# Editing a minibinder against the AcrR repressor

The target is the DNA-binding transcriptional repressor AcrR from Sphingomonas.

Target sequence: MRRDARERREALLEAAAACFEANGFGVPLEEIAARAGVGRGTLYRNFKDRLDLAFAIFERQIMRLEERFDPTLPIAELLPLMVREALPSWHLFTRLRLDMHLSGEALVTFTALGRRLEVMFAPAVAHAIAAGELRTDATPRHLLVAMRMMSGFLVDKQVTDAVEEDLADALDLLRRGLTPR

Starting binder sequence: EPPEERFSRQARFLLKGFYRAAGGKKLSLEEVRNAFRQAYEYLEEEDRRALEELLENDEELEEFIEYLRR

Predicted complex (target, then binder):
């Protein structure tokens, strides 16, 4: 029972992400339900509106990043990995920001998701400082900013072989500013 | 109840992260306490209270570490 409901919720989130990516944020919710193979009633029981659905997608992506997160990886390996894992959601996030005006409760929720992503790096920063890889004044915010700069650099590009070269160059520039001398 | 159920998902993630970052299975119990204290500033108030209670009870702390190793 609980497992089946969880599976239907996951199917809805996957369908919604695909629909928003292909057709934009205005896609009918009924189309999302149809793609997920569930009824409209199931969709509305799980999600109040399309903004609620969008935030659930971002929360799920943060959870996926957390599951792949290894704080013992060198920053040179961790940061590009996190960028690659987040890149598809970064495109969707950017589209949401352009299509929607966030205010009130929605803005609070959005800000909290951003904070959660920032603090995700805290154990990795602690490990990297102890290993001498990062300056002692490095912070989780520094890593989030680096991730956002690398992701933002790629947002207007097609995902191709050039992505790997661009990530390597961006990482090289950032490391000269974050590593000990 | 199991000690992990007193923590939010984010708190469990952070505590696991600091545990692994500090050395994981190689850590003495006191070293685990020190690793978890690093998470304190990133925790919400309810999770901070749960952490304080966890650190005061060796039996629960060992049970929580076993949870993190799964």

All structures and outcomes here are computed predictions, not laboratory measurements.

## Candidate 1: F13M and K16V

What happens when the binder's first helix takes F13M and K16V?

Result: The candidate is predicted to bind worse, so the starting design remains the parent sequence. Binder F13 rests against target E66, F69 and M120, whereas M13 reaches only E66. Elsewhere, binder L14 gains target V119 and binder R20 loses target P71. Position 16 has no stable contact either way, making the loss of the broad aromatic ring the likelier cause.

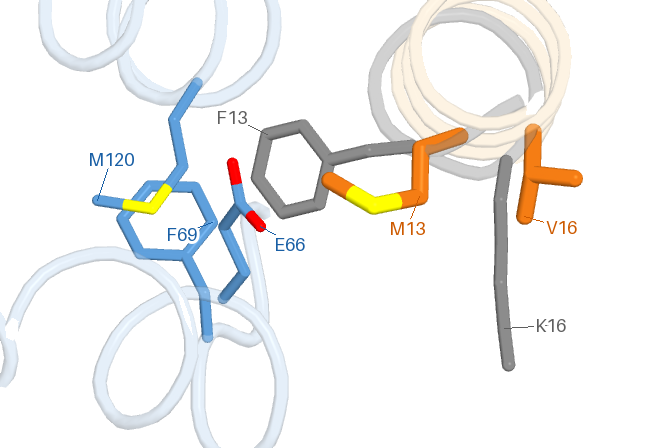
F13M and K16V with target E66, F69 and M120, showing old side chains in gray, new ones in orange and target residues in blue. Throughout, dashed lines are the polar contacts of just the one model drawn; the text follows the consensus of the predictions, so the two can differ.

## Candidate 2: F13N and Y42F

How does F13N fare alongside Y42F in the second helix?

Result: This pair is predicted to bind far worse and is dropped. Small, polar N13 holds none of the ring's contacts, while F42 still meets target V119, A122 and P140. That points to position 13, although the edits are not separated. Binder L14 again picks up target V119, and binder F18 loses target A126.

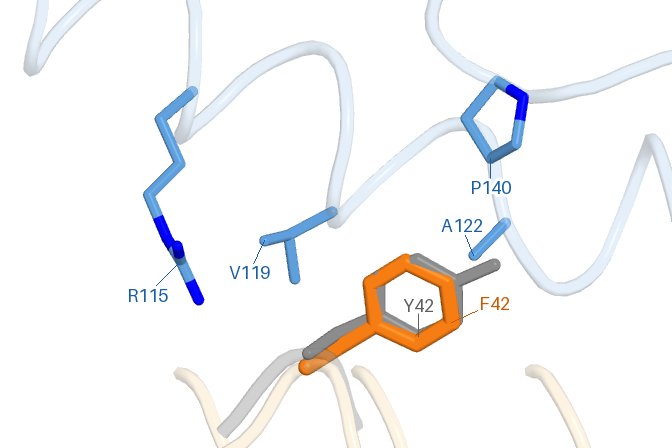
Y42F with target R115, V119, A122 and P140.

## Candidate 3: R9E, Q10I, F18V and R20A

What do R9E, Q10I, F18V and R20A do along the first helix?

Result: Predicted binding is far worse, and the parent sequence stays. In the parent, binder R9 and R20 form salt bridges with target E66 and D70 respectively, binder F18 covers target A122, P123 and A126, and binder Q10 only grazes the surface. The edits remove positive charges and a ring, but the candidate cannot be placed reliably, so its contacts are unknown.

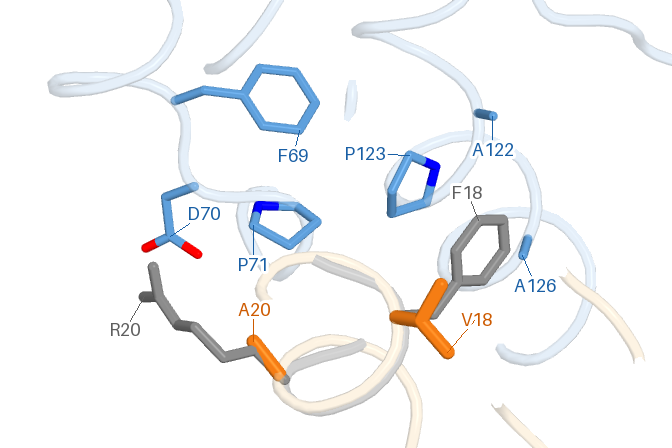
F18V and R20A overlaid on the parent's pose, with target D70, P71, A122, P123 and A126.

## Candidate 4: G17Q and R70Q

What follows from G17Q in the first helix and R70Q at the binder's tail?

Result: The candidate is predicted to bind better and becomes the parent sequence. Binder G17 only brushes target P71 and P123, whereas Q17 settles against both and against target F69, plausibly filling space that glycine leaves empty. Binder L14 gains target V119, while binder A21 loses target H127. Binder position 70 has no lasting contact before or after.

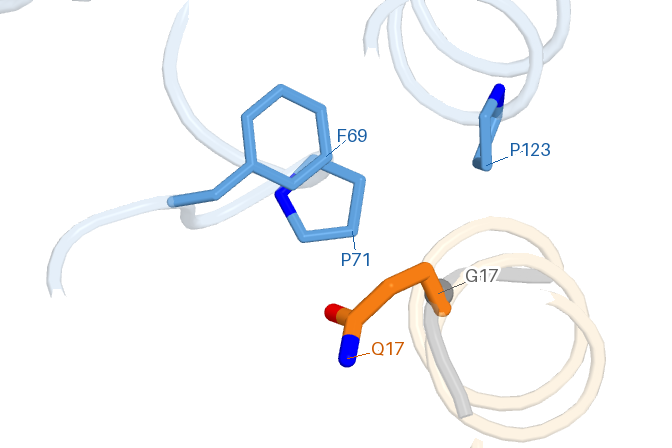
G17Q with target F69, P71 and P123.

## Candidate 5: E4S and Q17N

How does the binder respond to the loop edit E4S together with Q17N?

Result: It is predicted to bind better, and both edits carry forward. N17 keeps glutamine's contacts with a side chain one carbon shorter. Binder R20 gains a hydrogen bond to the backbone of target F69, and binder R9 renews its packing against target M63. The shorter amide may let the helix sit more snugly, though E4S could contribute without a stable contact.

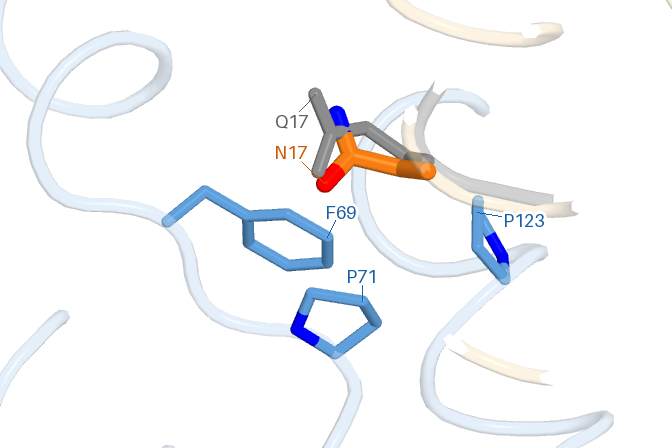
Q17N with target F69, P71 and P123.

## Candidate 6: S4E, F13M, N17G and R37K

What is the effect of combining S4E, F13M, N17G and R37K?

Result: The combination is predicted to bind far worse and is set aside. M13 loses target F69 and M120, G17 gives up asparagine's packing, and binder R20 loses its hydrogen bond. Positions 4 and 37 do not engage the target, so thinner packing around target F69 probably explains the drop.

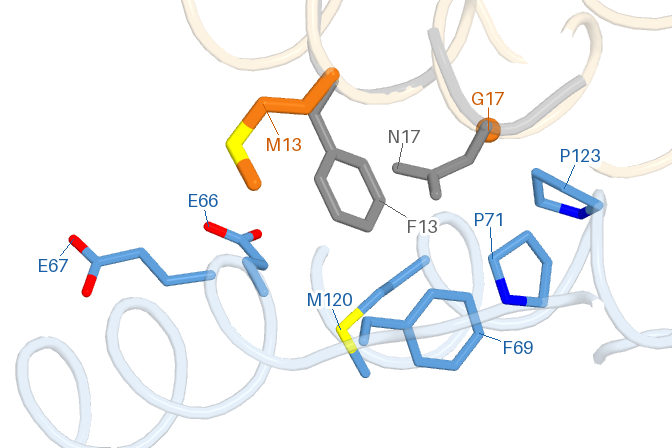
F13M and N17G with target E66, F69, P71, M120 and P123.

## Candidate 7: F13Q and F18A

What if the first helix takes F13Q and F18A?

Result: Modelled binding is far worse, so both phenylalanines stay. No dependable arrangement of the complex emerges. Polar glutamine and tiny alanine are presumably poor substitutes for rings that cover nonpolar target residues such as M120 and P123.

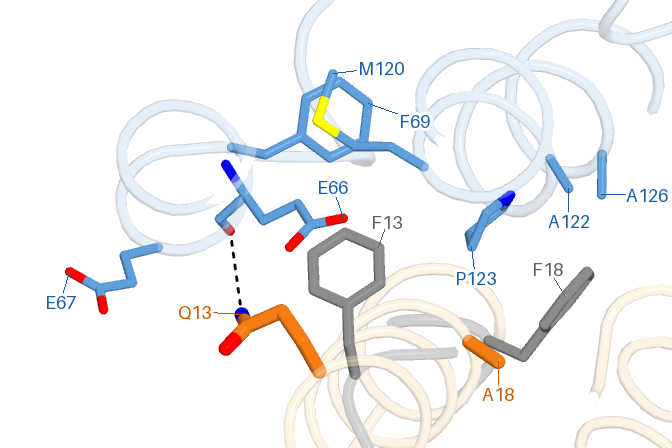
F13Q and F18A with target E66, F69, M120, A122, P123 and A126.

## Candidate 8: F18V and E41K

How does F18V perform with the second-helix charge reversal E41K?

Result: This candidate is predicted to bind far worse, and neither edit is kept. V18 retains target P123 but loses A122 and A126, suggesting that valine is too short despite being hydrophobic. Binder R20 loses its hydrogen bond, while binder A21 regains target H127. Position 41 only skims target R115 with either charge.

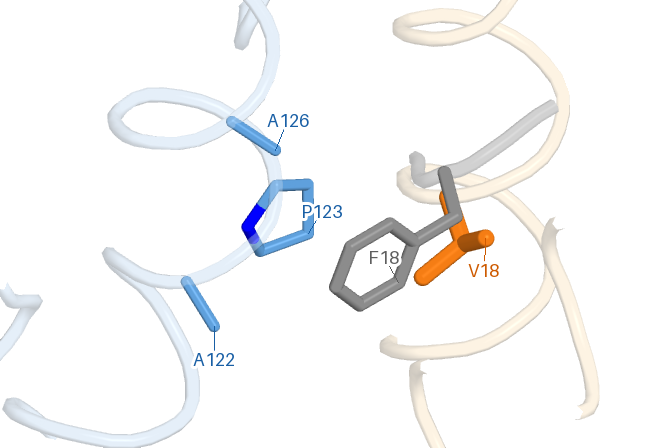
F18V with target A122, P123 and A126.

## Candidate 9: V32A, R37K, L43F and R69E

What comes of V32A and R37K in the binder's second helix, L43F in a loop and R69E in its fourth helix?

Result: The design is predicted to bind better, and all four edits enter the parent sequence. None of these positions holds a stable target contact before or after, so the contacts do not explain the gain.

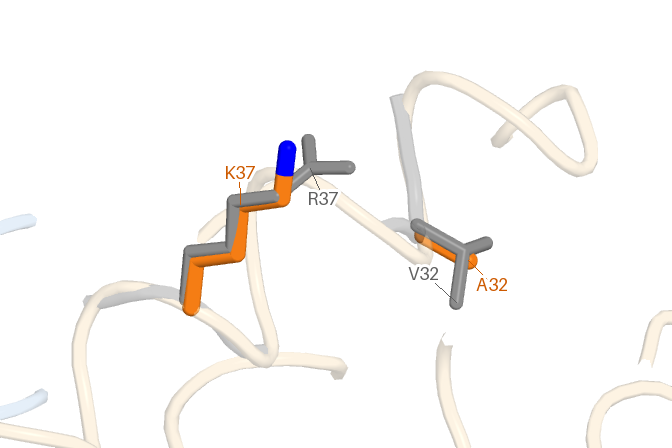
V32A and R37K, with no target residue near enough to draw.

## Candidate 10: L14Y and Y42L

What happens when leucine and tyrosine trade places through L14Y and Y42L?

Result: The swap is predicted to bind far worse and is discarded. In the parent sequence, binder L14 lies against target V119 and P123, and binder Y42 spans target V119, A122 and P140. Tyrosine might crowd the first site and leucine underfill the second, but there is no trustworthy pose to confirm either idea.

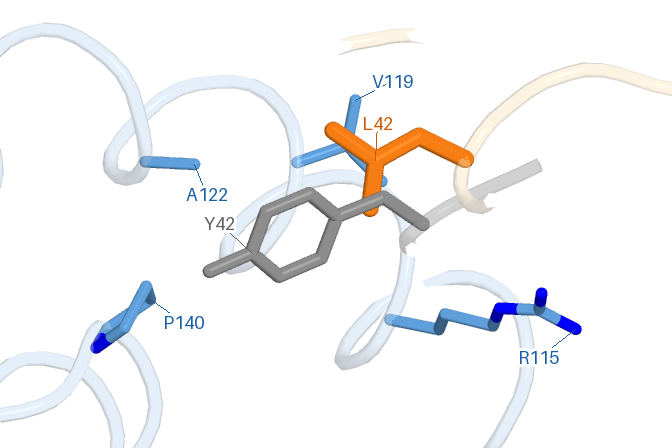
Y42L with target R115, V119, A122 and P140.

## Candidate 11: R9M, L14Y, F18Y and R20E

How do R9M, L14Y, F18Y and R20E act together?

Result: Predicted binding is far worse, leaving the parent sequence unchanged. The binder's placement is uncertain, so no new contacts can be assigned. R20E puts a negative charge where arginine pairs with target D70, and L14Y adds bulk near target V119; either could contribute.

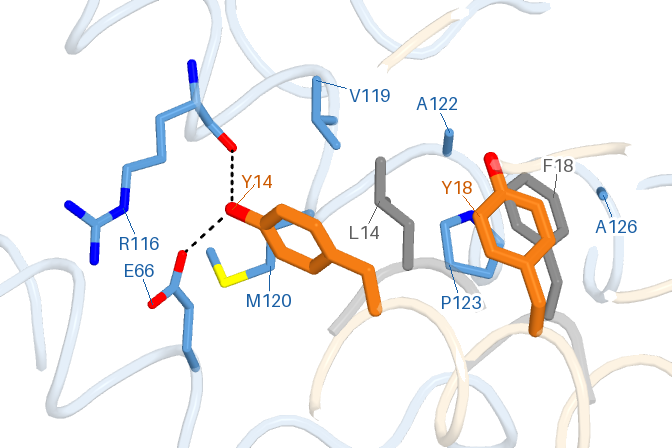
L14Y and F18Y with target V119, M120, A122, P123 and A126.

## Candidate 12: F18N and R20E

What does pairing F18N with R20E do?

Result: This design is predicted to bind far worse and is not adopted. It finds no convincing position on the target. Asparagine lacks the ring that covers target A122, P123 and A126, and glutamate may repel target D70.

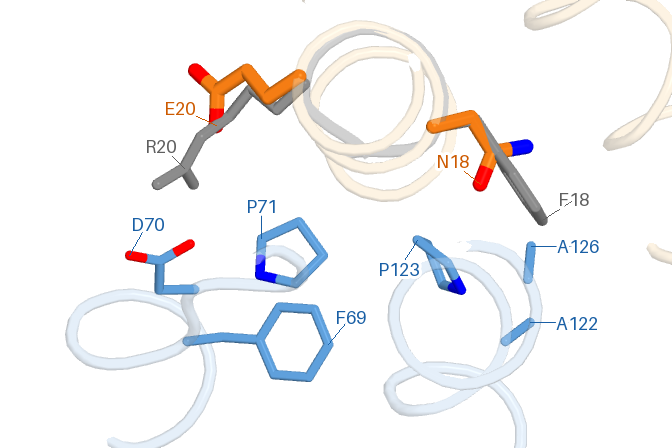
F18N and R20E overlaid on the parent's pose, with target D70, P71, A122, P123 and A126.

## Candidate 13: R9D, F13Y, L14V and A21Y

Where do the first-helix edits R9D, F13Y, L14V and A21Y lead?

Result: The candidate is predicted to bind far worse, and the parent sequence stands. Every edit alters a contacting residue. Binder A21 nestles against target P71 and P123, where tyrosine may not fit, and R9D brings an acid near target E66. Without a reliable pose, the cause remains unresolved.

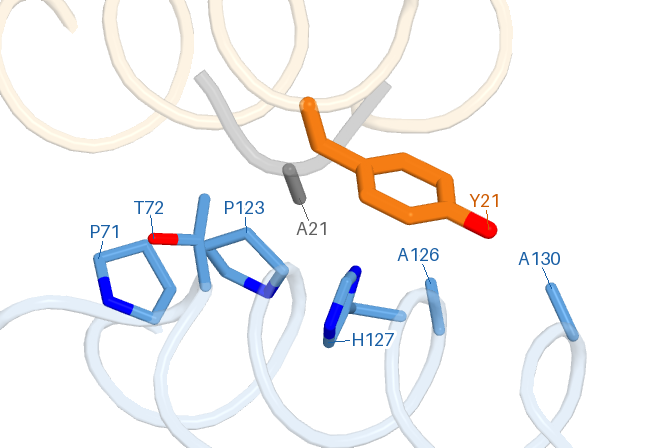
A21Y with target P71, T72, P123, A126 and H127.

## Candidate 14: F18Y and R20K

How do F18Y and R20K compare with the parent sequence?

Result: The candidate is predicted to bind about as well, and the parent is retained. Y18 keeps target A122 and P123 but loses A126. K20 keeps target P71 without arginine's salt bridge or hydrogen bond, and binder Y42 loses target P140. These particular contacts appear dispensable when a ring and a positive charge remain.

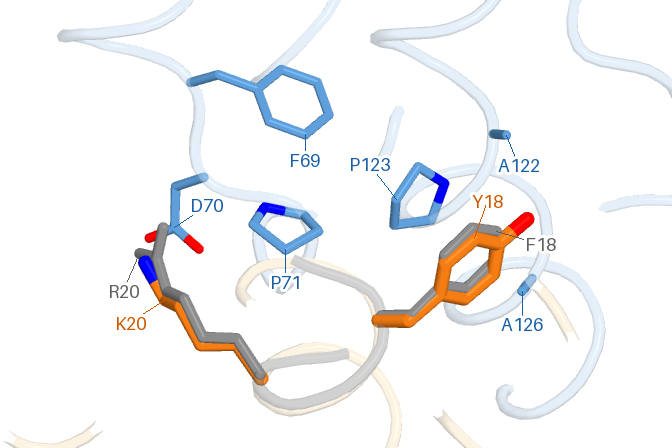
F18Y and R20K with target F69, D70, P71, A122, P123 and A126.

## Candidate 15: N17F and Q38W

What changes with N17F in the first helix and Q38W in the second?

Result: The pair is predicted to bind far worse and is left behind. Binder N17 fits against target F69, P71 and P123, while binder Q38 hardly reaches target A126. Either larger ring could obstruct the fit, but the modelled complex is too uncertain to tell.

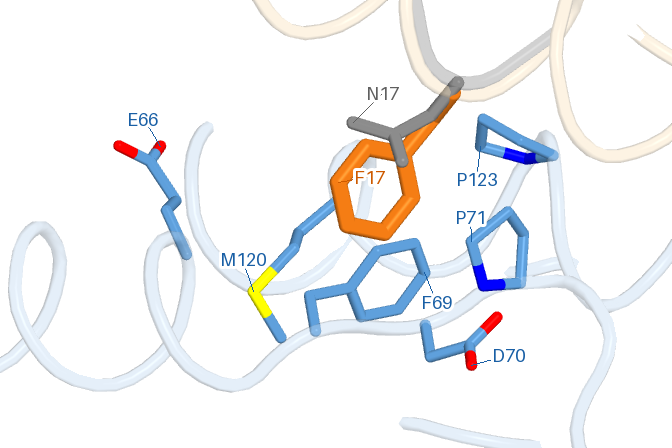
N17F overlaid on the parent's pose, with target F69, P71, M120 and P123.

## What this target wants from a binder

Candidate 9 is the best design overall and is predicted to bind far better than the start, with a confidently modelled interface. It carries E4S, G17N, V32A, R37K, L43F, R69E and R70Q.

Final binder sequence: EPPSERFSRQARFLLKNFYRAAGGKKLSLEEARNAFKQAYEYFEEEDRRALEELLENDEELEEFIEYLEQ

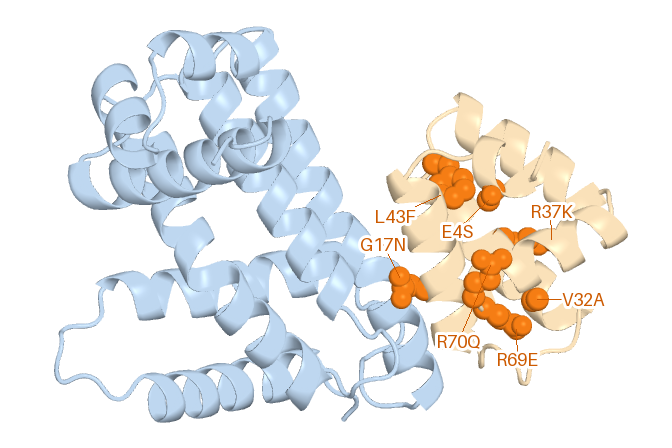
The final complex, with the target in pale blue, the binder in pale orange and side chains that differ from the start as orange spheres.

The predictions favor a largely nonpolar face on the binder's first helix. Aromatic F13 covers target E66, F69 and M120, and aromatic F18 covers target A122, P123 and A126, with tyrosine tolerated at 18 alongside R20K. Binder L14 and small A21 flank target P123, binder R9 leans on target M63, and binder Y42 adds a ring from the second helix. Position 17 does best with a compact amide against target F69, P71 and P123, and position 20 with a long, positive side chain near target D70 and P71.

The predictions disfavor designs that remove the rings at 13, 18 or 42, place acids at 9 or 20, or put bulky aromatics at 14, 17 or 21. Because every candidate combines edits, each of these single-position preferences is an inference.